# A helical minibinder against a Flavobacteriales ABC transporter ATPase

A leucine on a target loop, surrounded by binder side chains, is the centrepiece of this site. The target is an ABC transporter ATPase from a Flavobacteriales bacterium, possibly just one domain of it. All structures and binding effects here come from computation rather than measurement.

Target: MLVDFNTISDESRLWVYGSESNLTNDQQAVISSKISEYLKTWDYHKNPLTASLIIKEDRFIIIALDDSEFGVGGCSIDSLQRIIQELEQELSISLLNRLNIFFRIDNMIRCVSTLKLSEHANNETLFYDLTIQKKNELSNWLKPIEEGWCANFIQ

Starting binder: SMEELKKKVKRLKHFLEHMEEFAGPDLKSEVRSLIREVEEAAKETDEKVFAEKAKKLYDRAEELYDKQR

Folding the sequences together gives this model.
């Protein structure tokens, strides 16, 4: 069952994908439609799962699952990965490059590899932590590099 | 300086270790080989030789990054 993102449980499991480039309104519509259609089919032994989707900052696709009663199976997670890959191909965008970091400079979002991070950012630069696992972590997902998983690539 | 070169090589190793986590079987083998070369280069005591090795290793790391994109 697809629900509004504000209404899904704060304990919901998250998947976060970041686009290397800004997403146009047309691209966001295609992404939302394709993922929403897939999420409506999510079930566990014919029990519909409660899920949600939001796109933030014209960059980040966030999928939430309320797994309080039923979990999602490994096949459904693999199918989500495939849907994201299909979107990458259809739209010619990058959503799955885990070697990239998203950070804010001058009210803009930049995306660079962890190899080049020290050339563009410092310990105090705010970055988007795409590794968060639950909806309740979203309120603090933008944090200084020194407080996140990527600190080692600066120091 | 020698201290700055050591920091750059340490960051390079962190990057390659991160890439290894997500690499498919063939790329993973290439990344592991490069990590070993970085570890050997880190033993270098001549600053000029170390700088030359570091530059080549960075270039190869960028090539691997481009392959996985």
């Amino acid at each position: 069952m697809l629900v509004d993102f504000n209404t899904i449980s704060d304990e919901s499991r998250l998947w976060v994908y970041g686009s290397e480039s800004n997403l146009t309104n047309d691209q966001q519509a295609v992404i939302s439609s394709k993922i929403s259609e897939y999420l409506k089919t999510w079930d566990y032994h014919k029990n519909p799962l409660t899920a949600s989707l939001i796109i933030k900052e014209d960059r980040f696709i966030i999928i939430a699952l309320d797994d309080s009663e039923f979990g999602v199976g490994g096949c459904s997670i693999d199918s989500l990965q495939r849907i994201i890959q299909e979107l990458e191909q259809e739209l010619s965008i990058s959503l799955l490059n885990r070697l990239n970091i998203f950070f804010r400079i001058d009210n803009m979002i930049r995306c660079v590899s962890t190899l080049k991070l020290s050339e563009h950012a410092n310990n105090e630069t705010l970055f988007y932590d795409l590794t968060i696992q639950k909806k309740n972590e979203l309120s603090n997902w933008l944090k200084p590099i020194e407080e996140g998983w990527c600190a080692n690539f600066i120091q | 300086s020698m201290e700055e070169l050591k920091k750059k090589v340490k960051r390079l190793k962190h990057f390659l270790e991160h890439m290894e986590e997500f690499a498919g079987p063939d790329l993973k083998s290439e990344v592991r080989s490069l990590i070993r070369e970085v570890e050997e280069a880190a033993k270098e005591t001549d600053e000029k030789v170390f700088a030359e090795k570091a530059k080549k290793l960075y270039d190869r790391a960028e090539e691997l990054y481009d392959k996985q994109r």

That leucine is the target's L99. The 69-residue binder meets it with F15, H18 and M19 from helix 1, and Y65 and Q68 from helix 3. Each step mutates the current lead, initially the starting binder, and is compared with it.

## Step 1: H14L + H18L

With H14L + H18L, predicted binding is stronger. On helix 1, L14 keeps the histidine's contacts with the target's N152 and F153, while L18 stays on L99 and W149 but eases off F153. The binder's R11 gains a hydrogen bond to the target's S118. Leucine probably suits this largely nonpolar patch better than histidine, which is costlier to bury. The pair becomes the current lead.

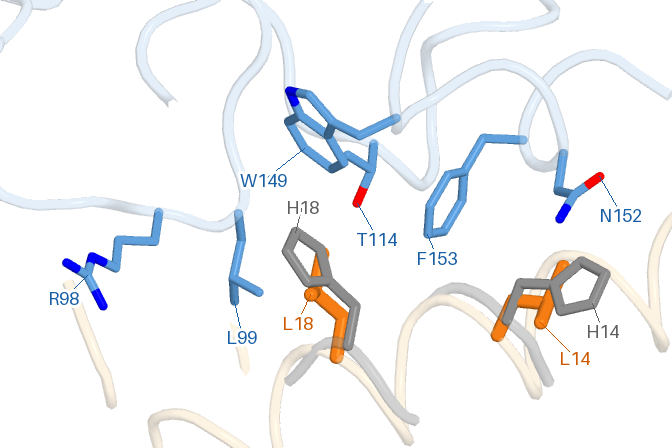
H18L and H14L near target L99, W149, N152 and F153, with old side chains gray, new ones orange and target residues blue. The close-ups each come from a single predicted structure, whose polar contacts are dashed; the discussion ignores those that don't recur across predictions.

## Step 2: R11K + L18V + M19A

R11K + L18V + M19A is expected to reduce affinity sharply. No reliable pose emerges. In the current lead, R11 hydrogen-bonds to the target's S118 and the backbone of I154 and Q155. Lysine may be unable to span these partners, though the other mutations also trim side chains facing the target's L99.

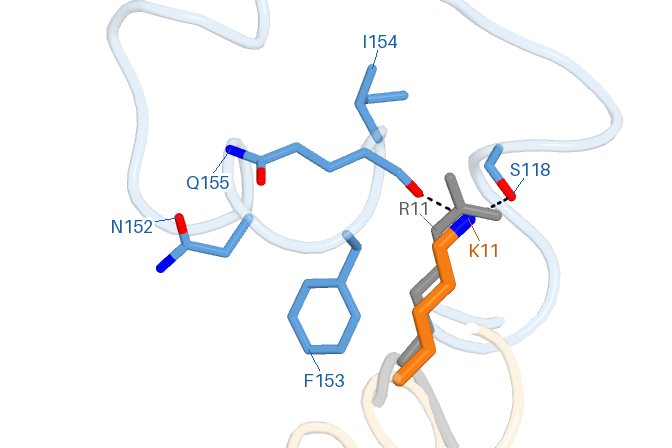
R11K beside target S118, F153, I154 and Q155.

## Step 3: K7R + D66E

K7R + D66E is predicted to impair binding. R7, on helix 1, only grazes the target's Q155, and position 66 on helix 3 remains without a steady partner. The binder's Q68 loses the target's N97 and L99, which may matter, but the contacts do not reveal which mutation is responsible.

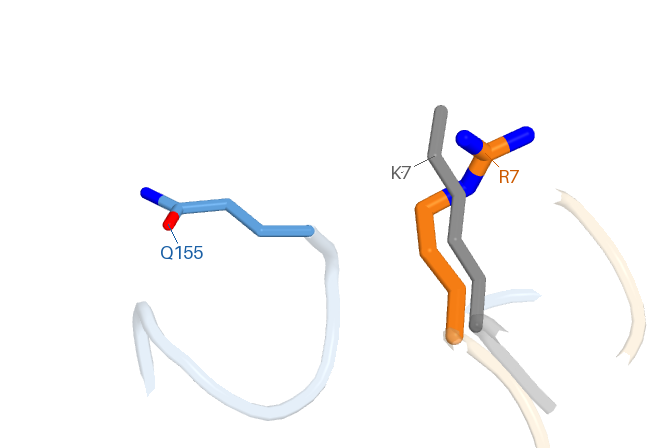
K7R beside target Q155.

## Step 4: L14F + M19W + R69I

Predicted binding is much weaker for L14F + M19W + R69I. The binder's placement becomes uncertain. Larger aromatics may crowd the target's F153 and L99, and isoleucine cannot form the salt bridge that R69, at the binder's tail, makes with the target's E20.

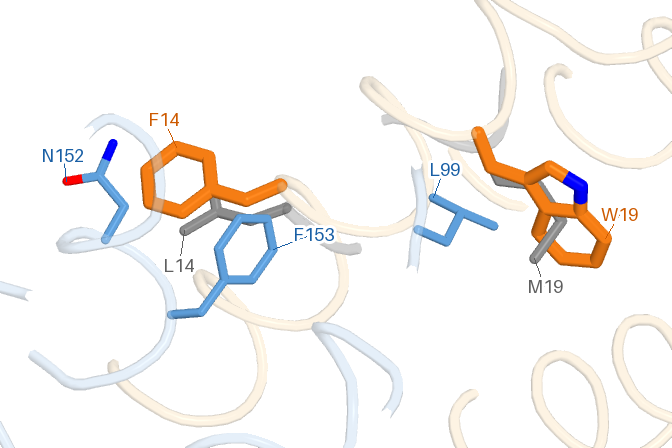
L14F and M19W near target L99, N152 and F153.

## Step 5: M19A + F50L

M19A + F50L leaves predicted binding about the same, and the current lead stays. Alanine still reaches the target's L99, and position 50 on helix 3 remains off the interface. The binder's L18 gains the target's T114, while its Q68 loses N97 and L99. Methionine's length seems dispensable, making M19A an unlikely main cause in step 2.

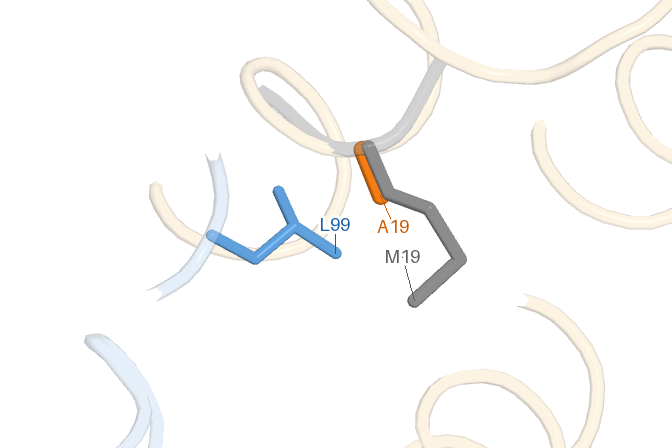
M19A beside target L99.

## Step 6: L14A + V38A + A41L

A large drop in affinity is expected from L14A + V38A + A41L. A14 keeps the target's F153 but loses N152. Positions 38 and 41, on helix 2, make no steady target contact before or after, so any effect from them probably acts through the binder's fold.

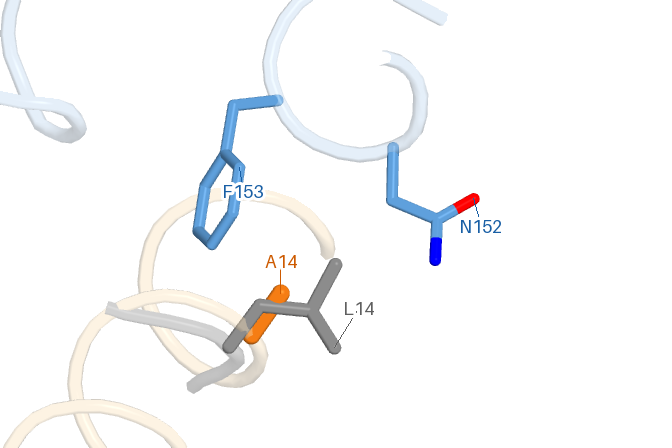
L14A beside target N152 and F153.

## Step 7: L18I + M19L + R69D

L18I + M19L + R69D is predicted to impair binding severely. I18 keeps the target's L99 but trades W149 for R98 and F153, and L19 stays on L99. D69 loses the salt bridge to the target's E20, whose charge it now shares. The binder's Y65 also loses its hydrogen bond to N100. A new salt bridge from binder E21 to target R98 apparently cannot compensate.

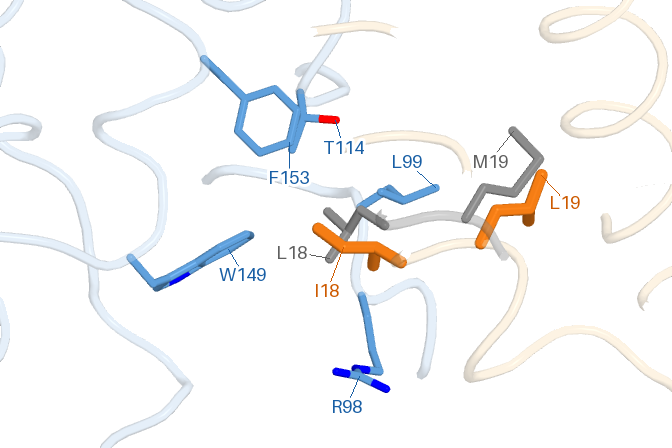
L18I and M19L near target R98, L99, W149 and F153.

## Step 8: F15I + M19Q + F22K

F15I + M19Q + F22K makes predicted binding far weaker. The binder finds no dependable pose. Isoleucine may underfill the space F15 occupies among the target's L99, T114 and L115. The other mutations would put a polar group by L99 and a positive charge by R98, where the binder's F22 rests.

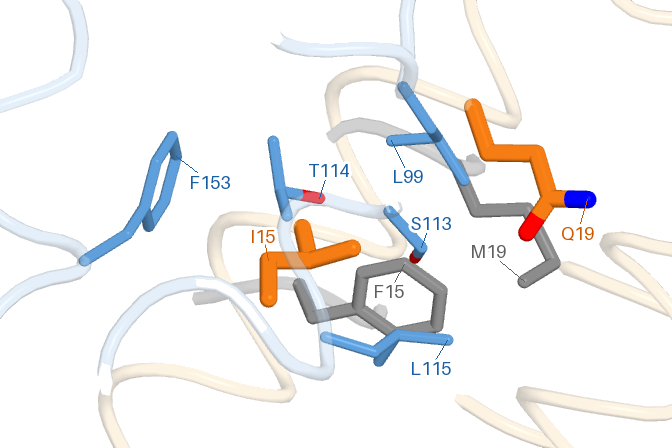
F15I and M19Q near target L99, T114 and L115.

## Step 9: F15Y + Y58F

F15Y + Y58F is expected to reduce affinity greatly. Y15 keeps the target's L99 and L115 but loses T114, while F58 on helix 3 still lies against L115. The binder's Y65 slips from the target's N100 and S113. An added hydroxyl at position 15 may disturb a snug fit, though the hydroxyl removed at 58 could also count.

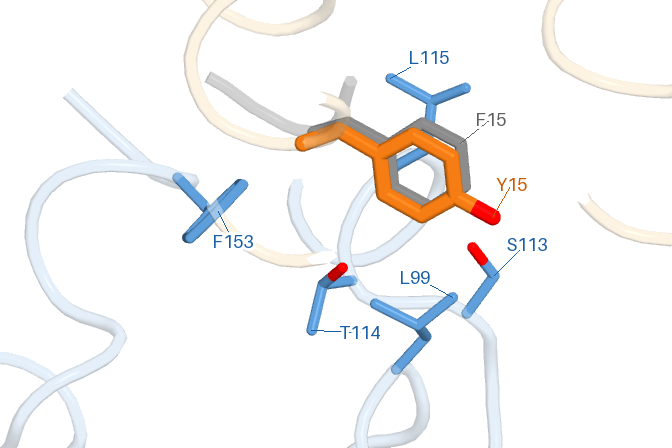
F15Y among target L99, S113, T114 and L115.

## Step 10: R11V + L18Y + A61F

For R11V + L18Y + A61F, predicted binding is much weaker. No trustworthy complex forms. Valine cannot supply R11's side-chain hydrogen bonds, and the new rings may be too bulky beside the target's L99 and L115, which the binder's A61 only skims.

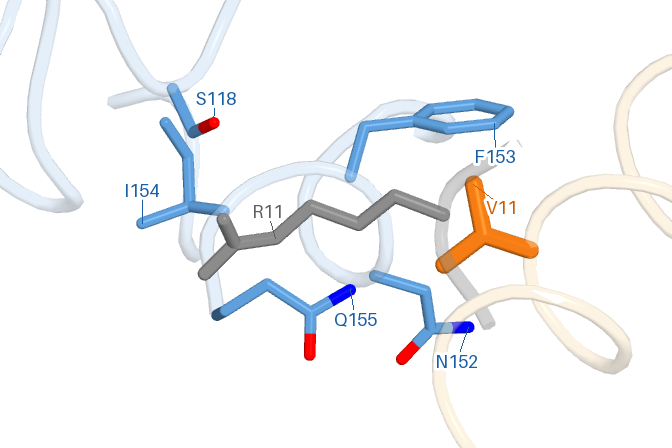
R11V beside target S118, F153, I154 and Q155.

## Step 11: K7R + L12I + E21K

K7R + L12I + E21K is predicted to improve binding greatly. R7 now rests against the target's Q155. Further along helix 1, I12 brushes L115 as leucine did, and position 21 still has no steady partner. The binder's Y58 gains a hydrogen bond to the target's E119, its A61 settles on L115 and its L18 reaches T114, although R11 releases the I154 backbone.

The helices may simply seat better. K7R also appears in step 3, where predicted binding is weaker, so it cannot take the credit alone. All three mutations enter the current lead.

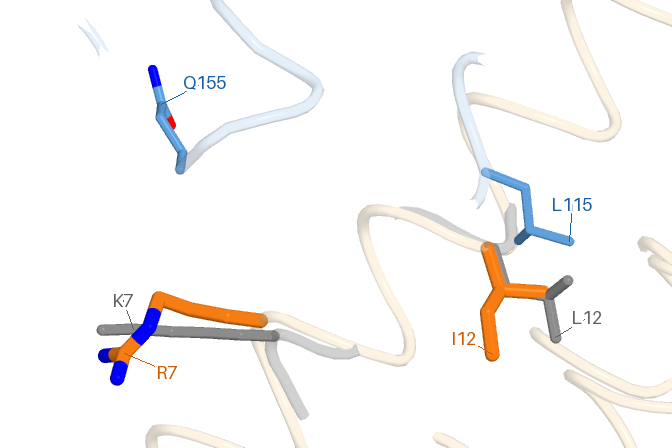
L12I and K7R near target L115 and Q155.

## Step 12: K10L + F15W + F22Y

A steep loss of affinity is predicted for K10L + F15W + F22Y. W15 hydrogen-bonds to the target's S113 and T114 and reaches F153, but abandons L99. The binder's R11 loses S118, and its L18 loses W149. Y22 stays on the target's R98, and position 10 stays clear of the interface. The larger ring at 15 probably displaces its neighbours.

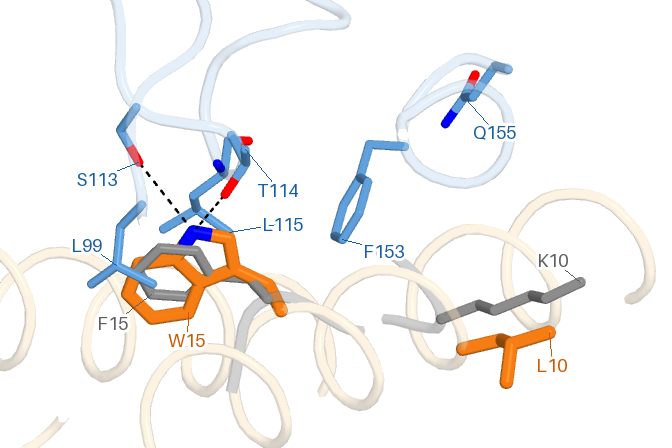
F15W and K10L with target L99, S113, T114, L115, F153 and Q155.

## Step 13: K10Y + M19I + Y58M

K10Y + M19I + Y58M is expected to reduce affinity substantially. Y10 just brushes the target's N152, and I19 keeps L99. M58 holds L115 but loses the hydrogen bond to E119, a plausible contributor. The binder's F15 also loses the target's T114, and its Q68 no longer hydrogen-bonds to N97.

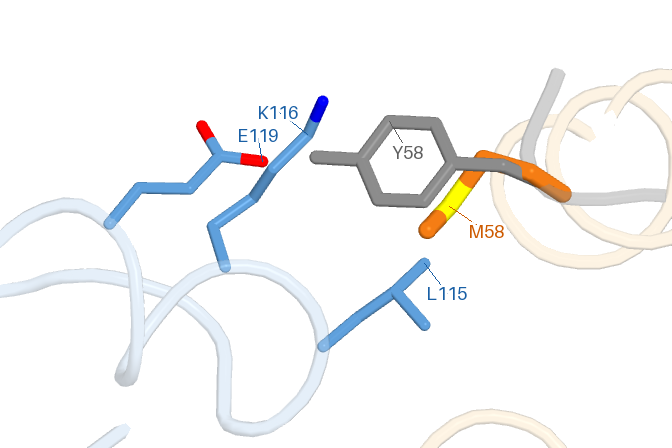
Y58M beside target L115, K116 and E119.

## Step 14: R7L + R11T + F15W

Predicted binding is far weaker with R7L + R11T + F15W. The pose cannot be established. Both binder arginines facing the target's Q155 are gone, and threonine is probably too short to replace R11's hydrogen bonds. Tryptophan may again fit poorly at 15.

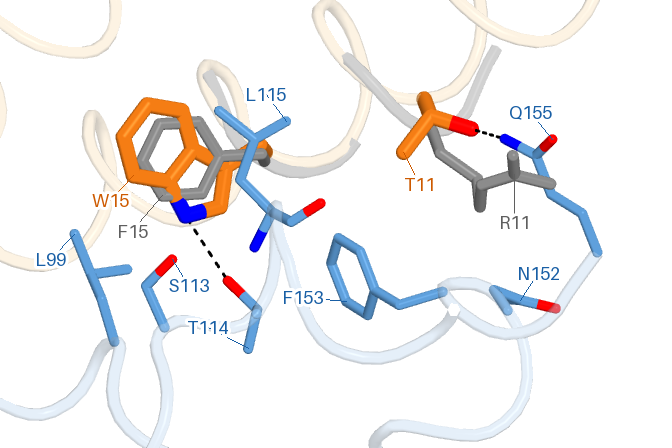
F15W and R11T near target L99, T114, L115, F153 and Q155.

## Step 15: R7W + F15L

R7W + F15L is predicted to impair binding heavily. There is no convincing pose to inspect. Leucine is hydrophobic but may lack the flat surface that F15 offers the target's L99, T114 and L115. Losing R7's contact with the target's Q155 could contribute too.

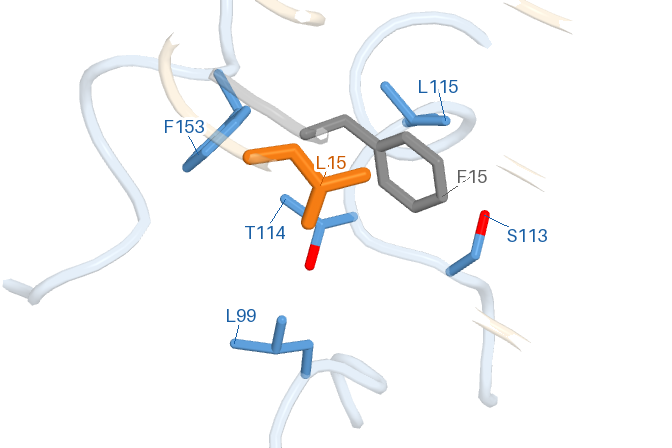
F15L among target L99, T114 and L115.

## Step 16: L14T + Y58N

With L14T + Y58N, expected affinity falls sharply. T14, like alanine earlier, keeps the target's F153 but loses N152. N58 scarcely reaches L115 and loses E119. Nearby, the binder's A61 leaves L115 and its E62 loses a salt bridge to the target's K116, suggesting that helix 3 loosens.

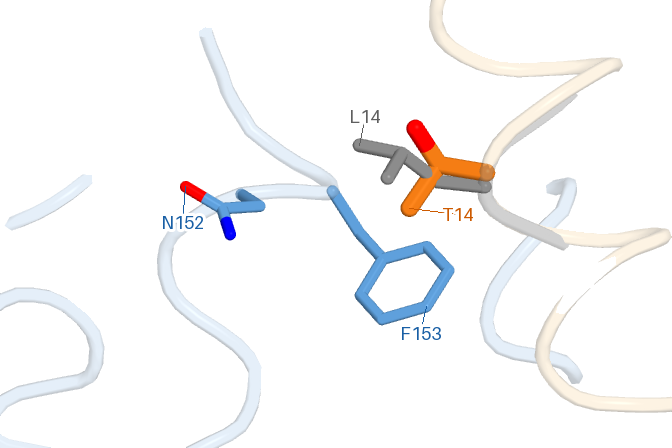
L14T beside target N152 and F153.

## Step 17: M19F + Y58R + Y65F

M19F + Y58R + Y65F gives much weaker predicted binding. F19 stays on the target's L99, and R58 keeps L115 while forming a salt bridge with E119. F65 still lies against L99 and S113 but, lacking a hydroxyl, loses the hydrogen bonds to N97 and N100. That loss may outweigh the new charge pair, as may the binder's L18 leaving T114 and F153.

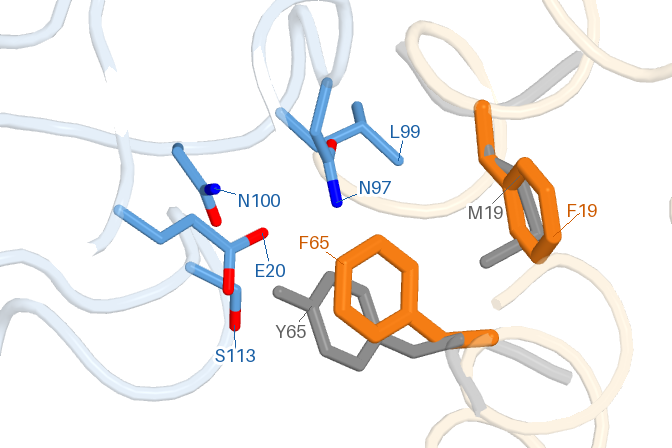
Y65F and M19F near target N97, L99, N100 and S113.

## Step 18: R7T + Y65T

R7T + Y65T is expected to reduce affinity by a wide margin. T7 hardly reaches the target's Q155, and T65 has no steady contact left. The binder's Q68 also loses the target's N97 and L99, despite R11 gaining backbone hydrogen bonds at the other end. Threonine's hydroxyl seems of little use without tyrosine's reach.

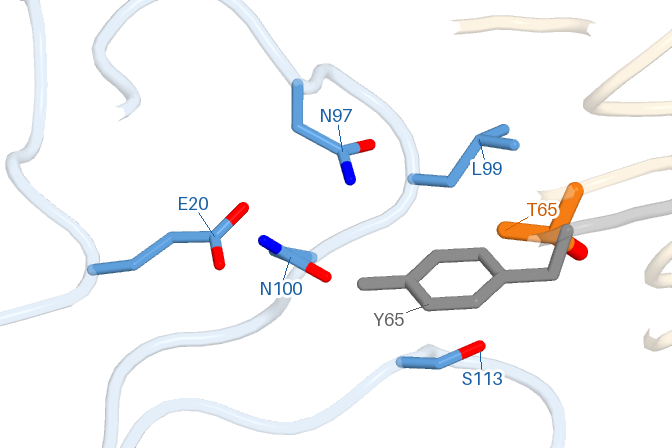
Y65T near target N97, L99, N100 and S113.

## The final design

The best design comes from step 11 and carries K7R + L12I + H14L + H18L + E21K. Its predicted binding is much stronger than that of the starting binder, and its interface is modelled with confidence.

Final binder: SMEELKRKVKRIKLFLELMEKFAGPDLKSEVRSLIREVEEAAKETDEKVFAEKAKKLYDRAEELYDKQR

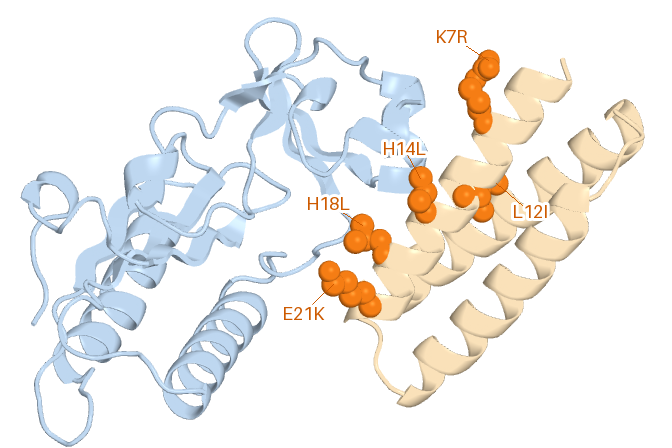
The final complex, with the target pale blue, the binder pale orange and side chains that differ from the start as orange spheres.

## What this target wants

Every step combines mutations, so preferences at single positions are inferences. The predictions favor a hydrophobic centre on helix 1: F15 against the target's L99, T114 and L115, L14 against N152 and F153, and L18 against L99 and W149. Position 19 appears to tolerate alanine.

Around that centre, they favor long side chains that can hydrogen-bond. The binder's R11 reaches the target's S118 and Q155 backbone, Y58 joins L115 to E119, and Y65 covers L99 while bonding to N97 and N100. Salt bridges from binder E62 to target K116 and binder R69 to target E20 complete the rim. R7, I12 and K21 are best kept together.

The predictions disfavor replacing the binder's R11, F15 or either interface tyrosine, shrinking L14, and placing an acid opposite the target's E20. Even conservative swaps at 11, 15, 58 and 65 accompany large predicted losses, and a new hydrogen bond or salt bridge does not reliably make up for a disturbed fit.